# Reshaping an antibody interface against a bacterial DUF5679 protein

The target was a small bacterial protein containing DUF5679, a domain of unknown function. The site facing the binder, an antibody Fv, combined cysteine-bearing loops with short strands and helical segments.

Target sequence: MIKKILAPVQAWILLQGKCVGCGRNLSGAKKVEISGSLQKVICRCSRIYVFDKRRGRYHRATFEEAGYGKN

Starting antibody: VH: QVQLVQSGAEVKETGESLNISCKVSGNSKTVNIISWVRQMPGNGLEWMGRININILYINYRPSFQGHVTISADKSTSTAYLQWRSLKASDTAMYYCARLDVEFEGDPEILDGFDIWGQGTMVTVSS VL: EIVMTQSPLTLPVTPGAPASISCRSSQSLLESDGKNALDWYLQKPGQSPQLLIYLASKRASGVPDRFSGSGSGTDFTLKISRVEAEDVGVYYCMQHRDLADFGQGTRLEIK

The two are predicted to dock like this:
Amino acid sequence: MIKKILAPVQAWILLQGKCVGCGRNLSGAKKVEISGSLQKVICRCSRIYVFDKRRGRYHRATFEEAGYGKN
Amino acid sequence: QVQLVQSGAEVKETGESLNISCKVSGNSKTVNIISWVRQMPGNGLEWMGRININILYINYRPSFQGHVTISADKSTSTAYLQWRSLKASDTAMYYCARLDVEFEGDPEILDGFDIWGQGTMVTVSS
Amino acid sequence: EIVMTQSPLTLPVTPGAPASISCRSSQSLLESDGKNALDWYLQKPGQSPQLLIYLASKRASGVPDRFSGSGSGTDFTLKISRVEAEDVGVYYCMQHRDLADFGQGTRLEIK
């Protein structure tokens, strides 16, 4: 649970639209529609985020949002 | 006790097609990012490309793009490396390797290739 | 593509002596999370490669503590404090910051 909360520095990097691991711009990353306003965003380095189109913001994909859940 | 099990050795002629496989077996993690690595006779290791089997996200080394096809079957946790028309220069040992991903890291921690397949020897005669 | 350069390419060692292998990258491997995307692998004769060191300095499971990795950015070193006969093989560094690239390999031989 606590590990899903980004540190302040990492939150700032993600607000800049950059991967918090490798530093690449997420605007050029692979996008896959999840639902309504949400997109899965796959960095070239393989780290996975969710973009909320309504809020214009990223967050780290949860295990389920990334597609790693059971089934 | 996760293993990567590759398909058997192949002896082929120039111009033939080929599909070799790498199956993730055992009690595996759900994060399966599989790379293909070529080793030509007497030479070092060359990374060719990878696939995230869970989401079918593929990356190629540019020099291999268009020359091989990487794919996977999610239901069998199997990655594939395919040629439409083999050349003699494709003679090599081909390994698959899994990237160890610590998803619980923040952000995800990309470790190394913790598990390797046994290799598939491909011999292409003219 | 990131060019990975190893030295030496052949390393003859007396059993029990220390060994050191250098790896240089054409670009920094230090990522935004403060980690270096650099691994070391050993390929013993007739075997698949095996992971020795990841994230520049972390030993993989089952790897003896006589193996150590160090360095950051573009310069990395693998050290073996006392070489044993079972350490014979080819050592590769590999970057995985941008796709992946191996070094040319260093063949460790027993004198």

All structures and effects on binding described here were computed from a model of the interface, and none was measured. Numbering runs sequentially along each chain rather than following an antibody scheme. Antibody residues are labelled heavy or light, and unlabelled residues belong to the target. Each mutant was built on the baseline, the best design up to that point, and compared with it.

## The patch around F63 and Y68

The first mutant combined heavy V31I/D111I. Heavy V31 lay against Y68, while heavy D111 had no lasting contact. With these mutations, the antibody's predicted hold on the target tightened, and the mutant became the baseline. Heavy I31 reached F63 as well as Y68, whereas heavy I111 still made no regular contact. The extra carbon at heavy 31 plausibly filled space beside the two rings, although removing the charge at heavy 111 could have helped indirectly.

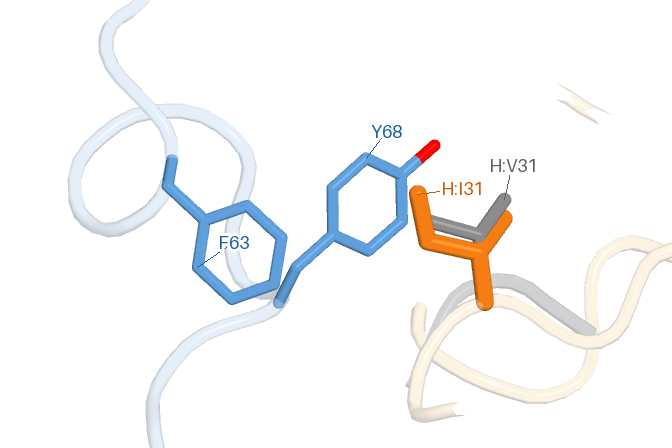
Heavy V31I beside F63 and Y68, with the old side chain gray, the new one orange and target residues blue. These views use one predicted model apiece and draw its polar contacts as dashes; some don't hold up in repeat predictions, and the text doesn't count them.

Next came heavy N54V/F103V with light L99Q. Heavy N54 touched Y68, and light L99 touched R44. Heavy F103 nestled among R60, T62, F63 and Y68, with a backbone hydrogen bond to R60. Where these mutations were made, predicted affinity fell steeply, and the model found no reliable placement for the antibody. Valine could hardly cover the surface that a phenyl ring had, which is one possible cause.

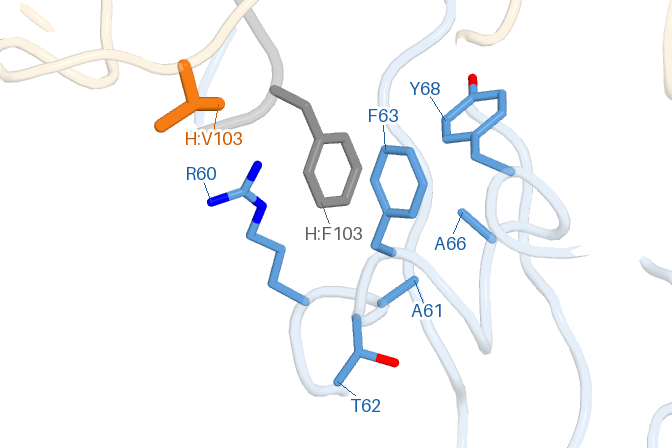
Heavy F103V, laid onto the baseline pose, with R60, T62, F63 and Y68.

## The C19–R24 loop and R47

Light E31R/S32K/L99M altered the light chain alone. Light E31 rested on G21 and C22 and formed a salt bridge with R47, light S32 shared a backbone hydrogen bond with G21, and light L99 met R44. These mutations were predicted to make the antibody bind far worse, with no dependable pose. Two new positive side chains, one replacing an acid, were probably repelled by this arginine-rich surface.

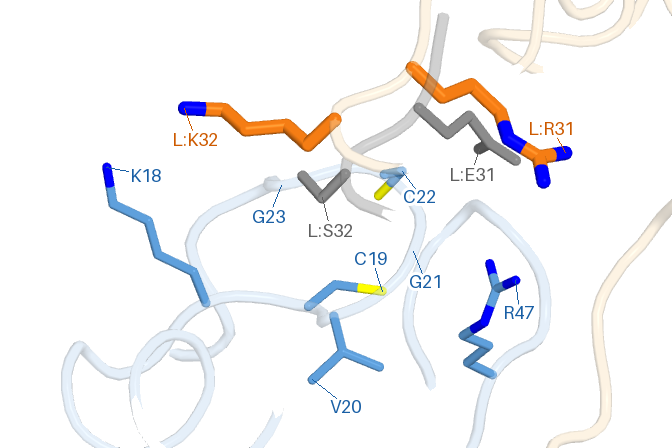
Light E31R/S32K near G21, C22 and R47.

Heavy P107I/L110R was paired with light L99A. Heavy P107 had sat against V20 and R47, heavy L110 against R47, and light L99 against R44. This mutant's modelled grip was much looser than before. The antibody shifted, heavy I107 and light A99 had no consistent contacts, and the backbone bonds from heavy F103 and G105 to R60 disappeared. Heavy R110 hydrogen-bonded to the backbone of C45 and S46, but brought its charge close to R47. Lost packing and repulsion may both have contributed.

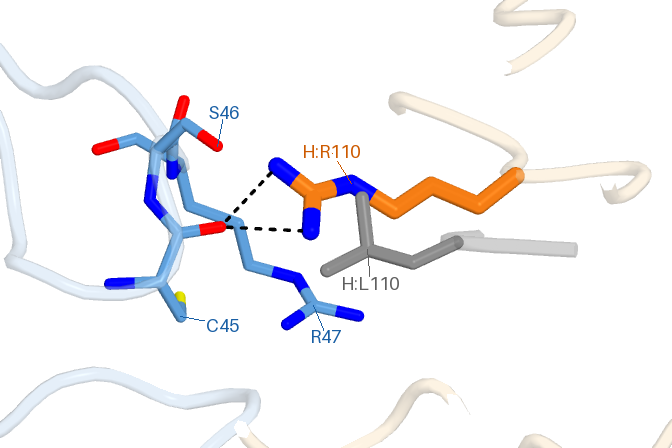
Heavy L110R with C45, S46 and R47.

Heavy I31V/G105E/P107D restored the original valine and added two acids to CDR-H3. Heavy I31 had contacted F63 and Y68, heavy G105 had bonded to R60 through its backbone, and heavy P107 had touched V20 and R47. With this set, the predicted hold loosened sharply, and no trustworthy pose emerged. Acids might seem suited to a basic target, but replacing proline may have unsettled the loop and put a charge against nonpolar V20.

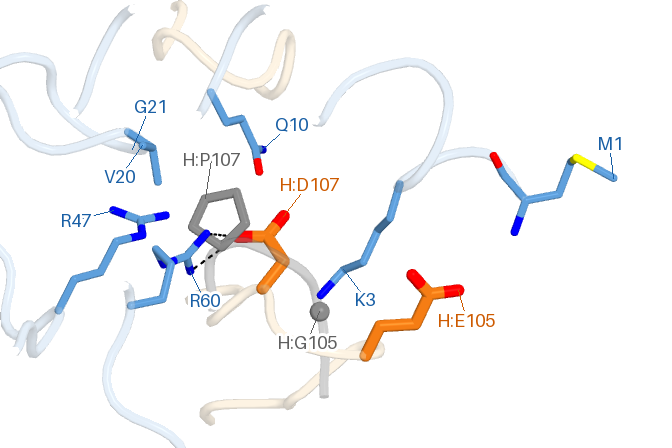
Heavy G105E/P107D with Q10, V20, R47 and R60.

The next mutant carried heavy D106T/L110F and light S32V. In the baseline, heavy D106 formed a salt bridge with R60, heavy L110 leaned on R47, and light S32 bonded to the G21 backbone. Computed affinity climbed, and all three mutations were carried forward. Light V32 kept the backbone bond and added contacts with I13, V20, G21 and G23. Heavy F110 spread across C45, S46 and R47, while heavy T106 gave up the salt bridge and made a backbone hydrogen bond to Q10. Broader nonpolar packing seems to have outweighed the lost charge pair.

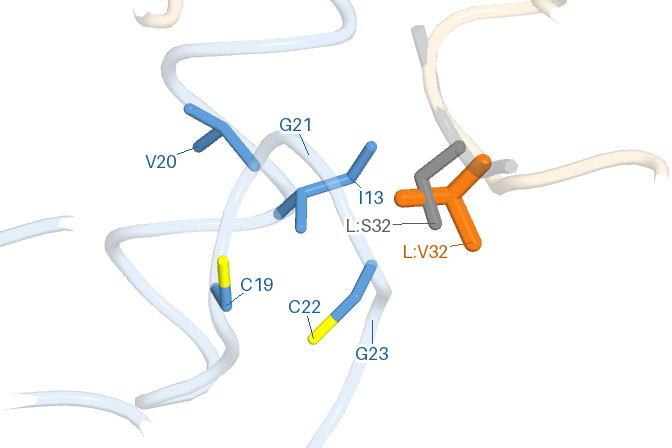
Light S32V with I13, V20, G21 and G23.

Heavy Y57S/F110Y was then combined with light E31D. Heavy Y57 lay across K30 and I42, heavy F110 covered C45 through R47, and light E31 touched G21 and C22. The model had this mutant binding much worse. Heavy Y110 gained hydrogen bonds to the backbone of C45 and R47, but the shorter heavy S57 and light D31 only grazed their former partners. Heavy E108 also lost its bond to the I48 backbone. The new hydrogen bonds apparently could not offset these losses.

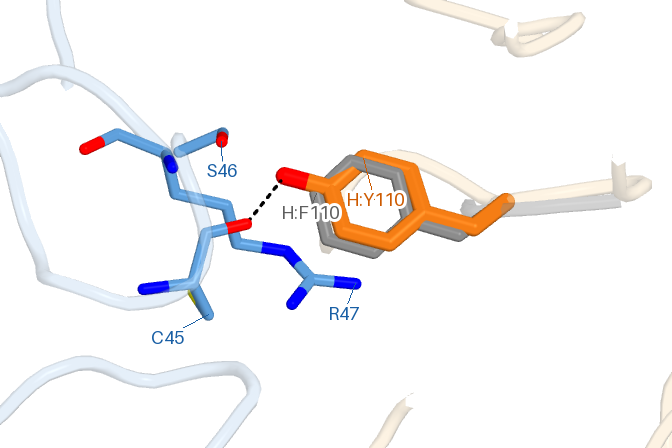
Heavy F110Y with C45, S46 and R47.

## CDR-H2 between K30, I42 and Y68

In heavy I55Q/Y57D/P107E, three largely nonpolar side chains became polar. Heavy I55 had touched I42, heavy Y57 had touched K30 and I42, and heavy P107 had touched V20, G21 and R47. The mutant's expected grip was far looser than the baseline's. Yet heavy Q55 hydrogen-bonded to K40 and the A66 backbone, heavy D57 paired with K30, and heavy E107 engaged Q10 and R47. Meanwhile, heavy F103 and G105 again lost their backbone bonds to R60, as they had with heavy P107I. This suggested that the proline held CDR-H3 in shape.

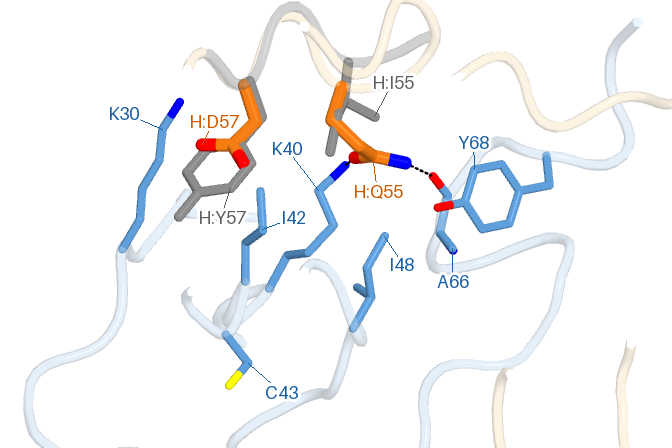
Heavy I55Q/Y57D with K30, K40, I42 and A66.

Heavy N54V/Y57W/T106Y followed. The old residues had contacted, in order, Y68, the K30 and I42 pair, and Q10 through a backbone bond. With these mutations, the computed hold weakened greatly. Heavy W57 added contact with C43, and heavy Y106 kept its bond while lying against Q10, V20 and R60. Heavy V54, however, left Y68 and only brushed G67. That loss may have mattered, since both mutants containing heavy N54V fared badly, but the contacts did not fully explain so large a drop.

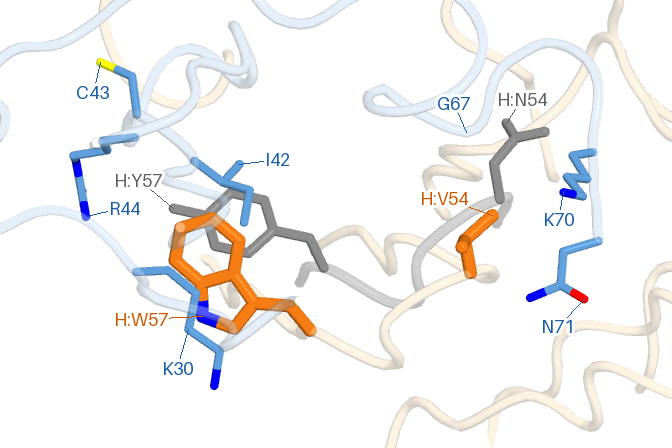
Heavy N54V/Y57W with K30, I42, C43 and G67.

Heavy N54R/G105H was tested with light D33W. Heavy N54 touched Y68, and heavy G105 made its backbone bond to R60. Light D33 contacted G21, shared a backbone bond with it and formed a salt bridge with R47. Predicted affinity rose, making this mutant the new baseline. Heavy R54 stayed against Y68 and hydrogen-bonded to the backbone of Y68 and G69. Heavy H105 preserved the R60 bond, heavy T106 gained contacts with L6 and R60, and light W33 retained only the packing against G21. Arginine's long reach to backbone carbonyls offered a plausible reason, though its effect was not isolated.

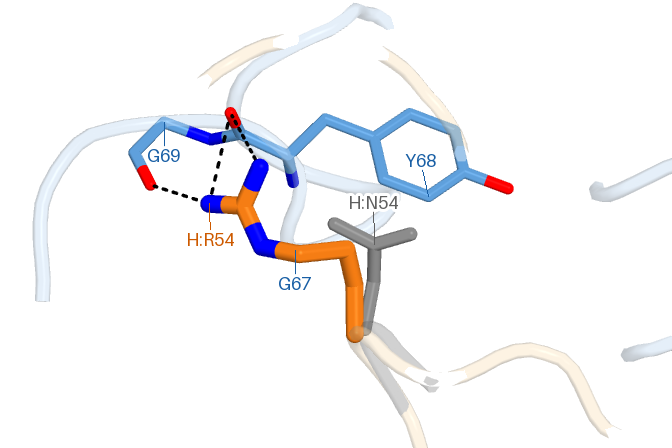
Heavy N54R with G67, Y68 and G69.

Heavy Y57L with light R97L introduced two leucines. Heavy Y57 had covered K30 and I42, and light R97 had made a backbone hydrogen bond to R24. The pair was predicted to make the antibody bind far worse. Heavy L57 extended to K31 and V32, and light L97 touched C22 but lacked the R24 bond. Heavy N52 and R54 lost interactions with Y68, and heavy I55 left I42, suggesting that CDR-H2 had slid out of position.

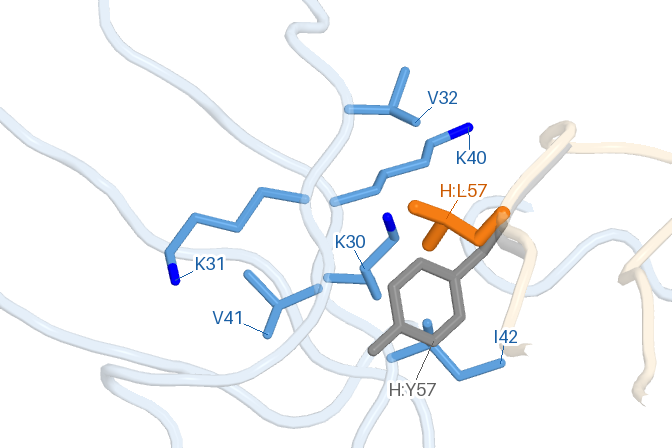
Heavy Y57L with K30, K31, V32 and I42, showing the baseline antibody laid onto the mutant's pose.

## The arginines and the surrounding rim

Heavy E108R with light D98V replaced two acids. Heavy E108 formed a salt bridge with R60, lay against R47 and R60, and made hydrogen bonds with R47 and the I48 backbone. Light D98 bridged R24 and R44. This mutant's predicted grip was far looser, and the complex could not be modelled with confidence. Both charge-pairing centres were gone, and the new arginine probably faced repulsion from R47 and R60.

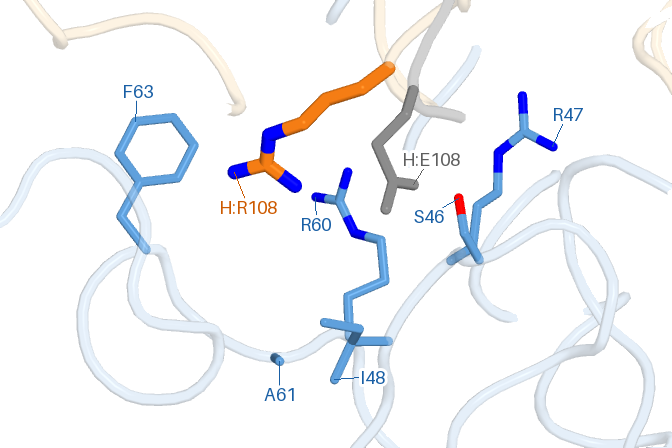
Heavy E108R with R47, I48 and R60.

Heavy Y57D/F103Y was combined with light D98E. Heavy Y57 rested on K30 and I42, heavy F103 on T62, F63, A66 and Y68, and light D98 paired with R24 and R44. With these mutations, the modelled hold was essentially unchanged, so the baseline stayed. Heavy Y103 kept most of the ring contacts and added a hydrogen bond to the A61 backbone. Light E98 kept both salt bridges, and heavy D57 paired with K30 while still touching I42. An aromatic at heavy 57 was therefore dispensable here, which pointed to the other mutations in the earlier heavy I55Q/Y57D/P107E result.

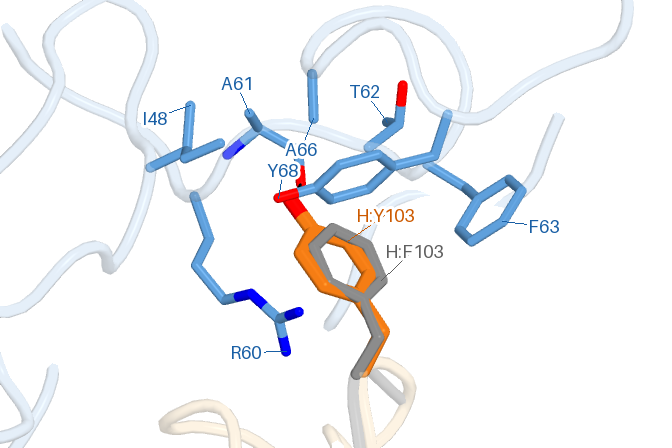
Heavy F103Y with R60, A61, T62, F63 and Y68.

Light E31T/W33N returned to CDR-L1. Light E31 contacted G21 and C22 and paired with R47, while light W33 lay on G21. Where these mutations were made, computed affinity dropped heavily. Light T31 touched only G21, light N33 was scarcely in contact, and heavy F103 and H105 lost their backbone bonds to R60. Light 31 may need both length and negative charge, since mutants with arginine, aspartate or threonine there all fared poorly.

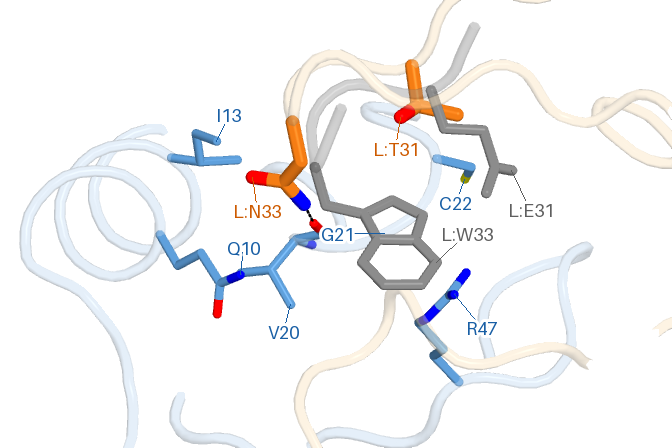
Light E31T/W33N with V20, G21, C22 and R47.

Heavy N59D was paired with light R97W. Heavy N59 only skimmed R44 and S46, and light R97 had its backbone bond to R24. The mutations were predicted to make the antibody bind worse. Heavy D59 gained a salt bridge with K30, and light W97 kept the bond while resting against C22 and R24. However, heavy N52 and R54 again lost interactions with Y68, a cost that seemingly exceeded the local gains.

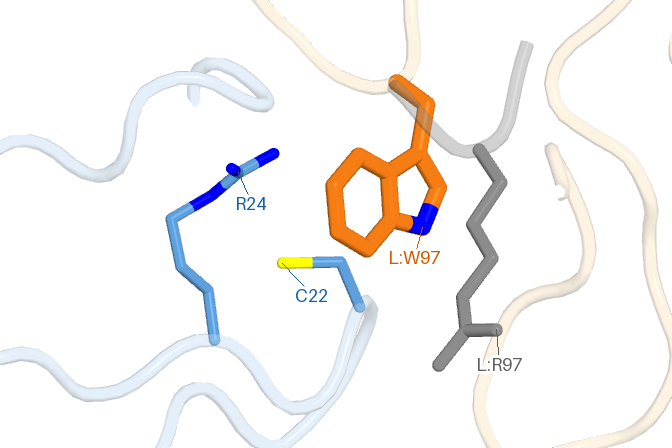
Light R97W with C22 and R24.

Heavy N52Q/I55W/H105R enlarged or lengthened three side chains. Heavy N52 had hydrogen-bonded to Y68, heavy I55 had touched I42, and heavy H105 had bonded to R60 through its backbone. The mutant's modelled grip was looser than before. Heavy W55 reached K40 as well as I42, and heavy R105 kept the backbone bond. Heavy Q52 no longer held any contact, and heavy R54 lost its bond to G69, so weaker anchoring of that target loop was a likely cause.

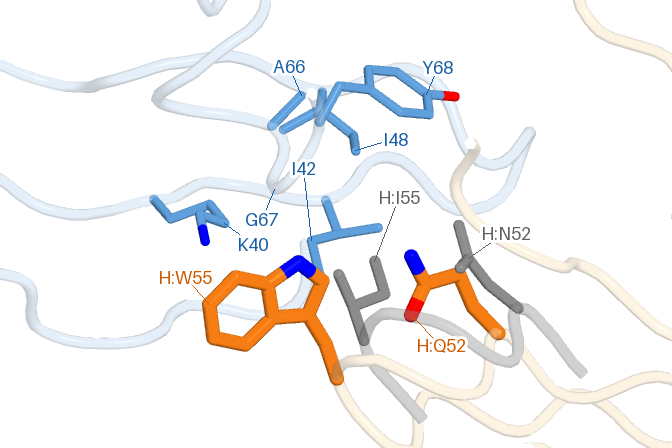
Heavy N52Q/I55W with K40, I42 and Y68.

## The interface as a whole

The best design carried heavy V31I/N54R/G105H/D106T/L110F/D111I and light S32V/D33W. It was predicted to bind far better than the starting antibody, with a confidently modelled interface.

Its sequence: VH: QVQLVQSGAEVKETGESLNISCKVSGNSKTINIISWVRQMPGNGLEWMGRINIRILYINYRPSFQGHVTISADKSTSTAYLQWRSLKASDTAMYYCARLDVEFEHTPEIFIGFDIWGQGTMVTVSS VL: EIVMTQSPLTLPVTPGAPASISCRSSQSLLEVWGKNALDWYLQKPGQSPQLLIYLASKRASGVPDRFSGSGSGTDFTLKISRVEAEDVGVYYCMQHRDLADFGQGTRLEIK

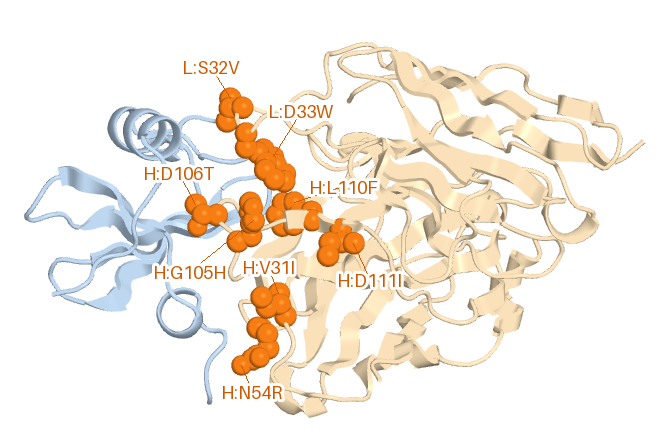
The final complex, with the target pale blue, the antibody pale orange and side chains that differ from the start shown as orange spheres.

Because mutations came in groups, the preference at any single position remains an inference. Around F63 and Y68, the predictions favored an aromatic at heavy 103, isoleucine at heavy 31, and hydrogen bonding from heavy N52 and R54. In the middle, they favored proline at heavy 107, phenylalanine at heavy 110 and intact CDR-H3 backbone bonds to R60. A small nonpolar residue at light 32 suited I13 and V20. Heavy I55 against I42 and light L99 against R44 were never improved upon, while heavy 57 accepted tyrosine or, in one combination, aspartate.

The predictions also favored well-placed acids: glutamate at heavy 108 for R60, glutamate at light 31 for R47, and either acid at light 98 for R24 and R44. They disfavored positive charge at heavy 108 or 110 and light 31 or 32, replacing the proline, and new contacts gained at the expense of those with R60 or Y68.